# Changes to a minibinder against a flavin reductase family protein

The target is a flavin reductase family protein from Micromonosporaceae.

Target sequence: MDGQPVSGESLRELFRQQACSVSVVTVLADPPVGFTATSLTSVSLSPPVVSFCSDLAGSCWSQLAQTDQVGVNLLREEQVDVARAFAARGIDRFSAARWHRGLSGVPLIDGALGWLECRVIERVIAGGQAIVLARPTRARVDGAGRPLLYHQGRYVALRDLPRQRVPQPETVDADA

Starting binder: MKFKYKIKISEFAYNKLLQQIIHVAERSDAYVQQVSEEEFYLVSKKGPLMGVYRDENGEWWLNV

Backbone model:
């Protein structure tokens, strides 16, 4: 198929089918702020750049607009309550998780699959939305866990595909 | 309008950044402008804000 010019409706329909990893973006502030994001993207490895989207109407934007130091915390499947808390309004989000401040001062969520300490390099603002580009400067990854996912409005977990079954006896080459 | 950064990206990042561009356009007065099969821009009333494309050598790029 040669493809066709993309319409907004066709792209929206396609991307609704994609599963996303779930992160909590944390911002250097006192008191700390943070929000749940499903838009984390590795933009480049060299130089290291990540991106995420943010809603200007969200409770964190006033701090995120002014503060270049952010944390990005990739959540484990066991942390769905953390993901829900950081998406909820009117609660003390940081009471829902153990956390500590990293070397840059940003909050880092304990138990996360991994985290980045980042410096924001660009905020692309259109209407009430932003695409934020940031440069990771410090990272920690725990290789033993499984990510929390989000698909079509629901938090979900990975299911491993079955391992390849033991091959059935088959005719081997005639010289066998 | 000139872009501040031109960043070499992977095809995977191109697809994800395009998703971000579409997401933002759907929630704002900005729109997605398709220049060619593999070249898209987020465009506001003030002009293009960012874009992703594949060049003639097959390399993928972000303008921001």
């Amino acid at each position: 198929m040669d493809g066709q010019p993309v319409s907004g409706e066709s792209l929206r329909e396609l991307f609704r089918q994609q599963a996303c990893s779930v992160s909590v973006v944390t911002v250097l502030a006192d008191p700390p702020v943070g929000f749940t994001a499903t838009s984390l993207t590795s933009v480049s490895l060299s130089p290291p750049v990540v991106s995420f989207c943010s809603d200007l109407a969200g409770s964190c934007w006033s701090q995120l607009a002014q503060t270049d130091q952010v944390g990005v915390n990739l959540l484990r499947e066991e942390q769905v309550d953390v993901a829900r808390a950081f998406a909820a309004r009117g609660i003390d989000r940081f009471s829902a998780a153990r956390w500590h401040r990293g070397l840059s001062g940003v909050p880092l969520i304990d138990g996360a699959l991994g985290w980045l300490e980042c410096r924001v390099i660009e905020r692309v603002i259109a209407g009430g939305q932003a695409i934020v580009l940031a440069r990771p400067t410090r990272a920690r990854v725990d290789g033993a866990g499984r990510p929390l996912l989000y698909h079509q409005g629901r938090y979900v977990a990975l299911r491993d595909l079955p391992r390849q079954r033991v091959p059935q006896p088959e005719t081997v080459d005639a010289d066998a | 309008m000139k872009f501040k950064y031109k960043i070499k990206i992977s095809e995977f990042a191109y697809n994800k950044l395009l998703q971000q561009i579409i997401h933002v356009a759907e929630r704002s007065d900005a729109y997605v402008q398709q220049v060619s099969e593999e070249e898209f821009y987020l465009v506001s009333k003030k002009g293009p804000l960012m874009g992703v494309y594949r060049d003639e050598n097959g390399e993928w790029w972000l303008n921001v």

All structures here are computed models, and the effects on binding are predicted from them rather than measured.

## Q34W

Binder Gln34, on the second strand, makes no lasting contact with the target. The predicted outcome for tryptophan is essentially unchanged affinity. Binder Ile7 picks up target Val49, but Trp34 finds no partner, which probably explains the indifference. The starting binder remains the incumbent.

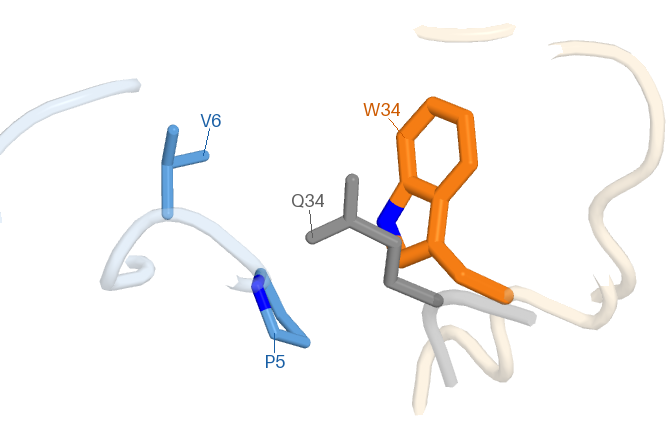
Q34W near target Pro5 and Val6, with the old side chain gray, the new one orange and target residues blue. Here and below, any dashes link polar atoms that lie close in one sampled model; the text counts only contacts that most of the models share.

## I9T/K16R

Binder Ile9, in a loop, rests on target Val43, and Lys16, on the helix, lies against target Thr41. After I9T/K16R, predicted affinity is higher, and this design becomes the incumbent. Both contacts survive, Thr9 adds a hydrogen bond to the Val43 backbone, and binder Ile7 meets target Val49. The new hydroxyl may help, but neither change can be credited alone.

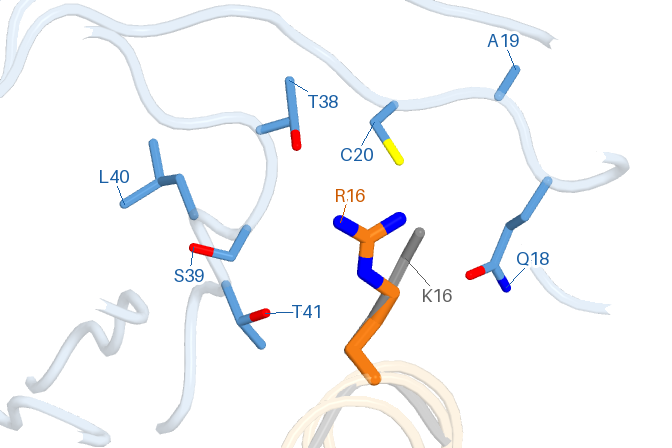
K16R beside target Gln18 and Thr38 through Thr41.

## H23Y/M50Q

Consider changing His23, a helix residue with no steady partner, together with Met50, which covers target Val124 and Ile131 from the fourth strand. Modelled affinity is lowered relative to the incumbent. Tyr23 reaches target Cys53, while Gln50 keeps Ile131 but loses Val124. An amide may suit that greasy patch poorly, though this design cannot separate the changes.

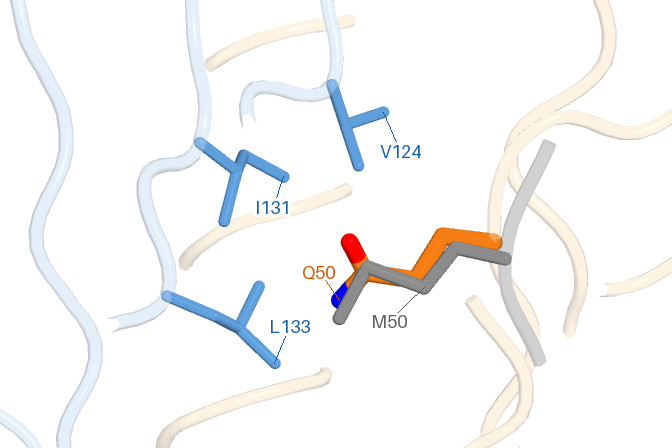
M50Q with target Val124, Ile131 and Leu133.

## R16V

Binder Arg16 leans on target Thr41. Valine here is predicted to bind far less well than the incumbent. It still touches Thr41, but binder Gln20 loses its hydrogen bonds to target Thr41 and Ser51, suggesting that a nonpolar neighbour unsettles this polar network.

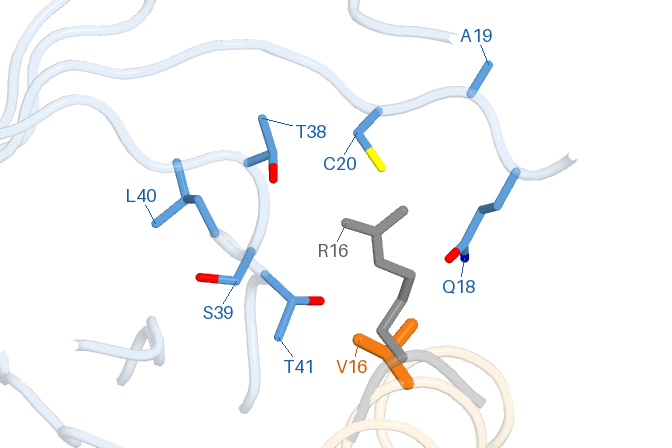
R16V facing target Thr38 through Thr41.

## R16N

Suppose the same arginine over target Thr41 becomes asparagine. The complex is expected to be about as stable as before. Asn16 keeps that contact and hydrogen-bonds to target Gln18, so a short polar residue can apparently stand in. The incumbent keeps arginine.

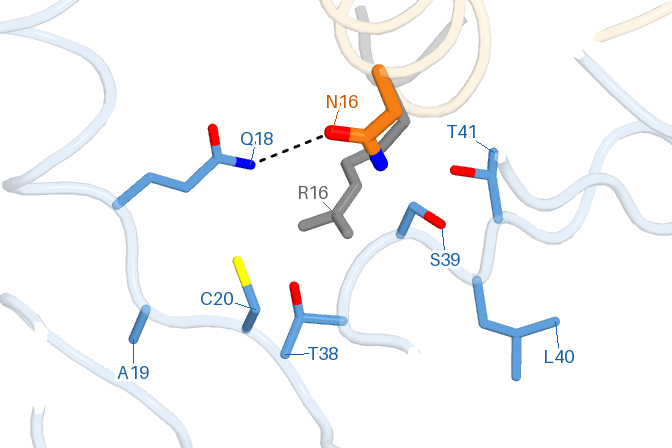
R16N with target Gln18 and Thr41.

## H23Y

Binder His23, still without a regular partner, now changes alone. Predicted affinity comes out roughly flat. Tyr23 settles against target Gln129 to no evident benefit, which points to M50Q as the likely liability in the earlier pair.

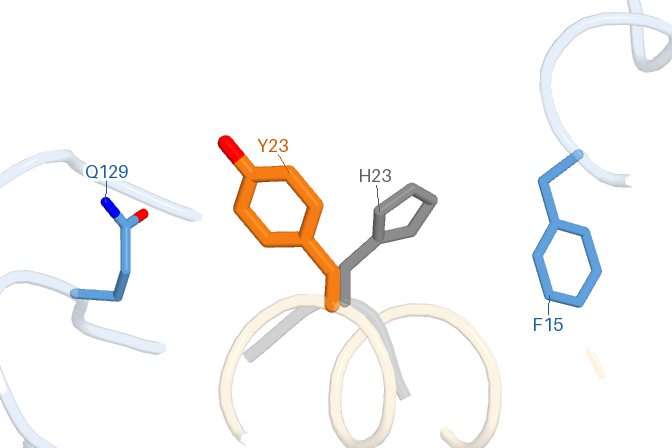
H23Y with target Phe15 and Gln129.

## A30T

Ala30, in a binder loop, only grazes target Ala126. For threonine, the prediction is a loss of affinity. Thr30 makes fuller contact with Ala126, but there may be too little room for a branched side chain.

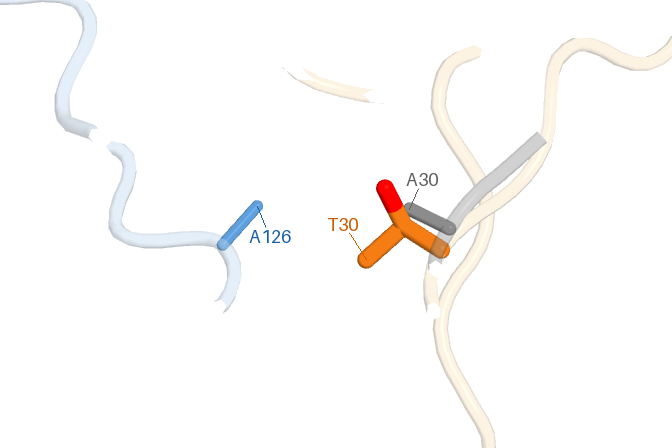
A30T beside target Ala126.

## L17Q/V24N

On the binder helix, Leu17 contacts target Val43, and Val24 sits among target Ala126, Gln129 and Ile131. After both become amides, computed affinity is far lower. The binder cannot be placed reliably, so there are no new contacts to read. Lost hydrophobic packing is the likely cause, with each change's share unknown.

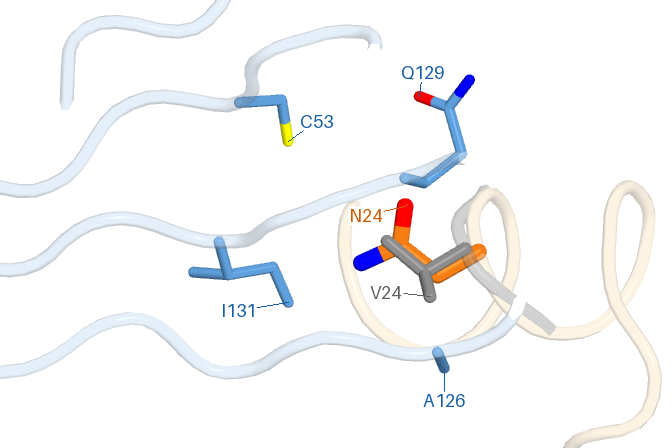
V24N, overlaid on the earlier design's pose, with target Cys53, Ala126, Gln129 and Ile131.

## A30W

Take binder Ala30 again, at the fringe of target Ala126, and make it tryptophan. Predicted affinity is sharply lowered. The indole lies on target Ile125 and Ala126, while binder Ser28 loses Ala126. As with threonine, extra bulk seems to disturb the seating of this loop.

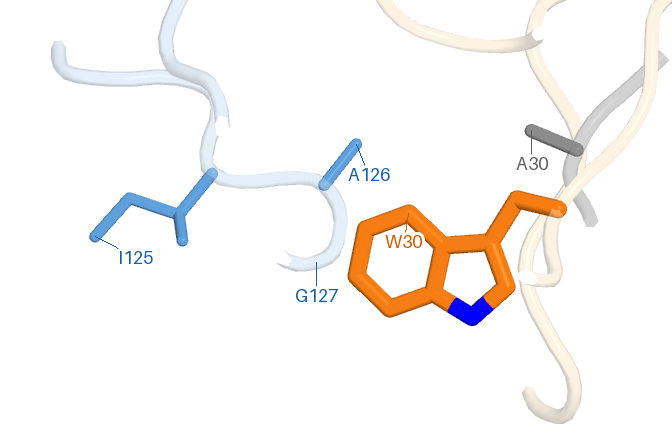
A30W with target Ile125, Ala126 and Gly127.

## R16T/I21F

Along the helix, Arg16 contacts target Thr41 and Ile21 just brushes target Ile131. This pair leaves predicted binding on par with the incumbent, which stays. Thr16 holds Thr41 and Phe21 engages Ile131, but binder Ala13 and Leu17 leave target Val43. Gains and losses may cancel. Threonine resembles valine in shape, so its hydroxyl could matter, unless Phe21 is compensating.

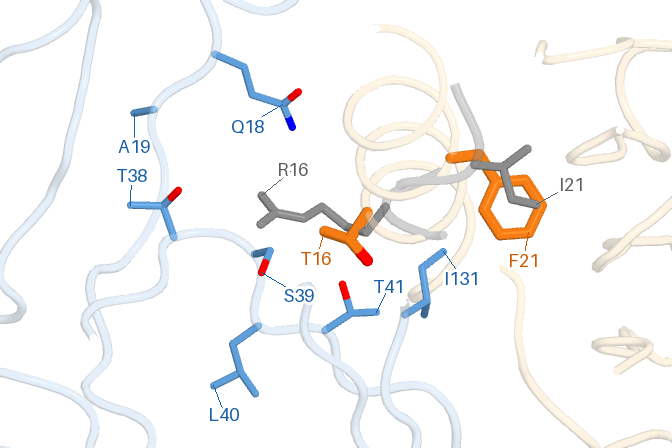
R16T/I21F with target Thr38 through Thr41 and Ile131.

## H23V/A30W

Binder His23 has no consistent contact, and Ala30 skims target Ala126. If the binder acquires H23V/A30W, the modelled complex is much less stable. Val23 scarcely reaches target Phe15, and Trp30 again covers target Ile125 and Ala126 as binder Ser28 lets go. Tryptophan, given its effect alone, probably suffices to explain this.

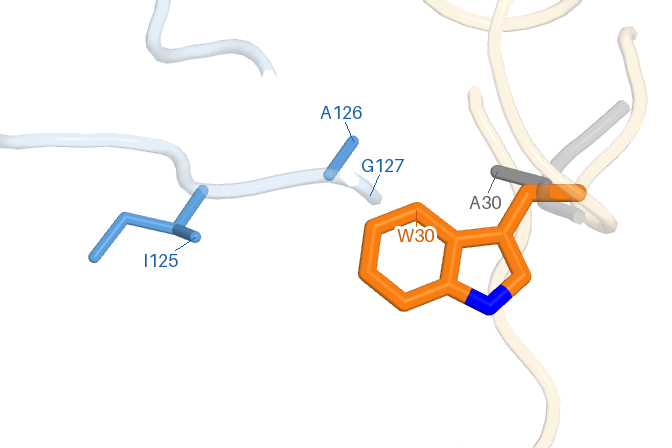
A30W from the paired change, beside target Ile125 through Gly127.

## R16A

Here binder Arg16, over target Thr41, is trimmed to a methyl group. Predicted affinity goes down. Ala16 still touches Thr41, as every replacement has, so the missing ingredient is plausibly a polar group.

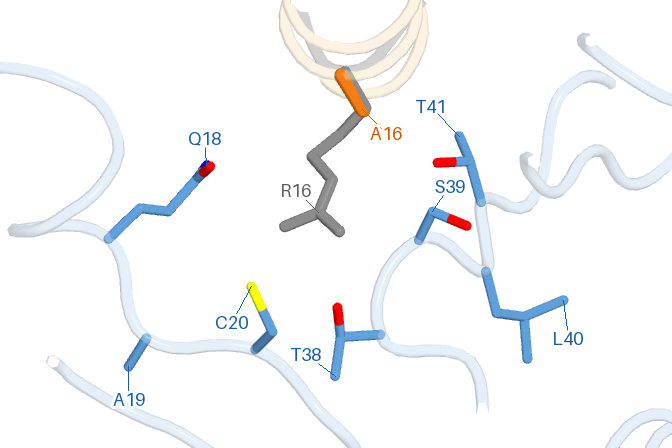
R16A near target Gln18 and Thr38 through Thr41.

## Q20N

From the helix, Gln20 hydrogen-bonds to target Thr41, Ser51 and the Ser39 backbone, and lies against target Cys53 and Ile131. Shortening it brings little predicted change in affinity. Asn20 retains only Ser39 and Cys53, and the contacts do not explain why this costs so little. Glutamine stays.

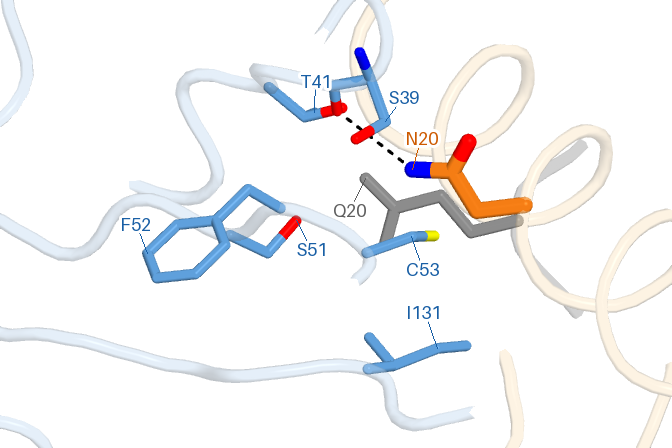
Q20N among target Ser39, Thr41, Ser51, Cys53 and Ile131.

## N15Y

Asn15 on the binder helix has no persistent target contact. After N15Y, predicted affinity is higher, giving a new incumbent. Tyr15 only brushes the target's Phe15. Elsewhere, binder Tyr5 gains packing and a hydrogen bond with target Glu122, while binder Ile7 and Leu49 leave target Val49 and Val124, respectively. The benefit may come from a small resettling of the interface.

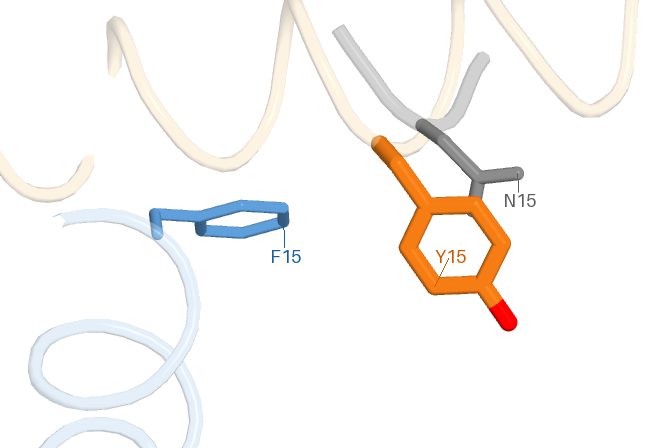
N15Y beside target Phe15.

## L18Y

Consider tyrosine in place of Leu18, a helix residue in glancing contact with target Leu11. Expected affinity is lowered. Tyr18 finds no stable partner, and neighbouring Leu17 comes off target Val43, perhaps because the ring nudges the helix.

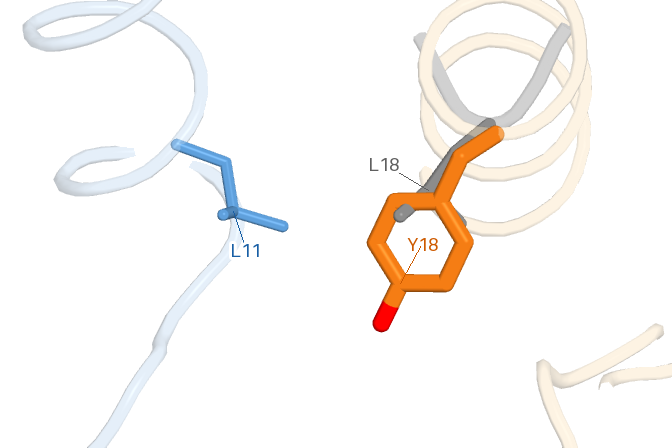
L18Y near target Leu11.

## V52I

Val52, on the binder's fourth strand, does not steadily engage the target. Isoleucine makes the binder inferior to the incumbent in predicted binding. Ile52 is equally unengaged, and binder Ile7 regains target Val49, so the contacts offer no explanation.

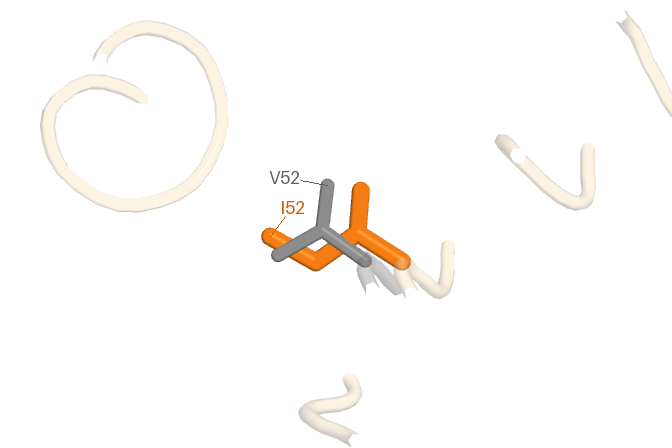
V52I, with no target residue near enough to draw.

## A13L/L42M

Ala13 on the helix sits against target Val43, while Leu42 on the third strand lightly touches target Ala126 and Ile131. With both changes, the complex is expected to be far less stable. Leu13 spreads over target Ser42 and Val43, and Met42 meets Ala126. However, binder Thr9 loses its packing on Val43, Arg16 its bond to the target Leu40 backbone, and His23 its contact with target Cys53. Leucine may wedge the helix away, although Met42 could contribute.

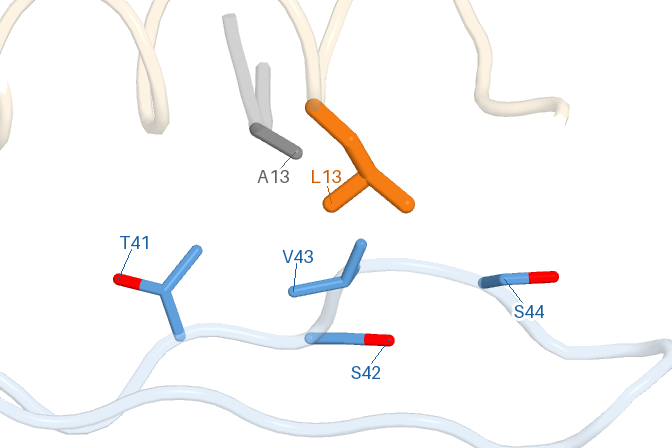
A13L against target Thr41 through Ser44.

## Y5R/L18Y

Tyr5, on the first strand, leans on and hydrogen-bonds to target Glu122, and binder Leu18 grazes target Leu11. With this pair, predicted affinity drops steeply. Arg5 forms a salt bridge with Glu122 and engages target Ile121, Tyr18 hardly reaches Leu11, and binder Leu17 again loses target Val43. L18Y was unfavorable alone, and arginine appears to add to the cost despite its salt bridge.

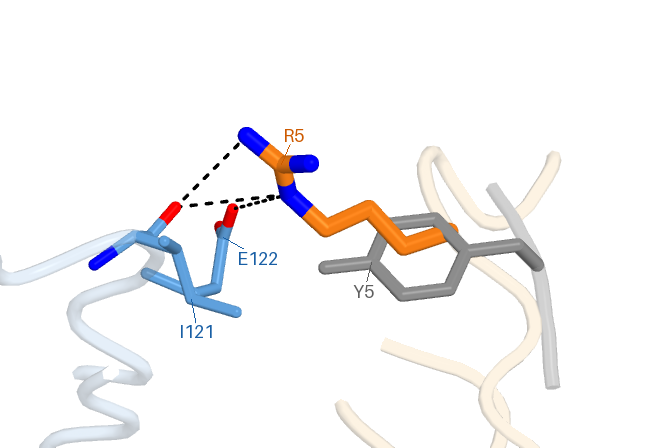
Y5R with target Ile121 and Glu122.

## What this target wants from a binder

The best design carries I9T/K16R/N15Y. It is predicted to bind far better than the starting binder, with a confidently modelled interface.

Final binder: MKFKYKIKTSEFAYYRLLQQIIHVAERSDAYVQQVSEEEFYLVSKKGPLMGVYRDENGEWWLNV

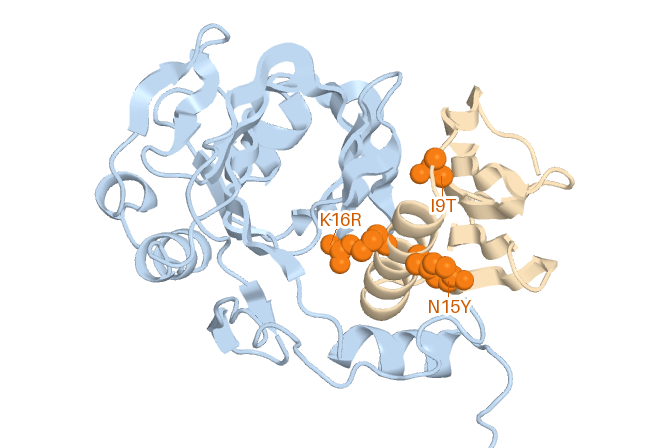
The final complex, with the target pale blue, the binder pale orange and the changed side chains as orange spheres.

The predictions favor a helix with a polar centre and hydrophobic flanks. In the centre, binder Arg16 bonds to the backbone of target Thr38 and Leu40, and Gln20 to target Ser39, Thr41 and Ser51. Asparagine is tolerated at either position.

On one flank, binder Thr9, a small Ala13 and Leu17 gather around target Val43. On the other, nonpolar Val24 and Met50 cover the patch around target Ile131. Toward the edges, binder Lys4 and Tyr5 hold target Glu122, binder Glu26 pairs with target Arg12, and tyrosine is preferred to asparagine at binder position 15.

The models argue against valine or alanine at binder position 16, enlarging Ala30, tyrosine at 18 and isoleucine at 52. From paired changes only, they also caution against amides at 17, 24 and 50, bulk at 13 and arginine at 5. They favor keeping the helix and its adjoining loops seated over simply adding contacts.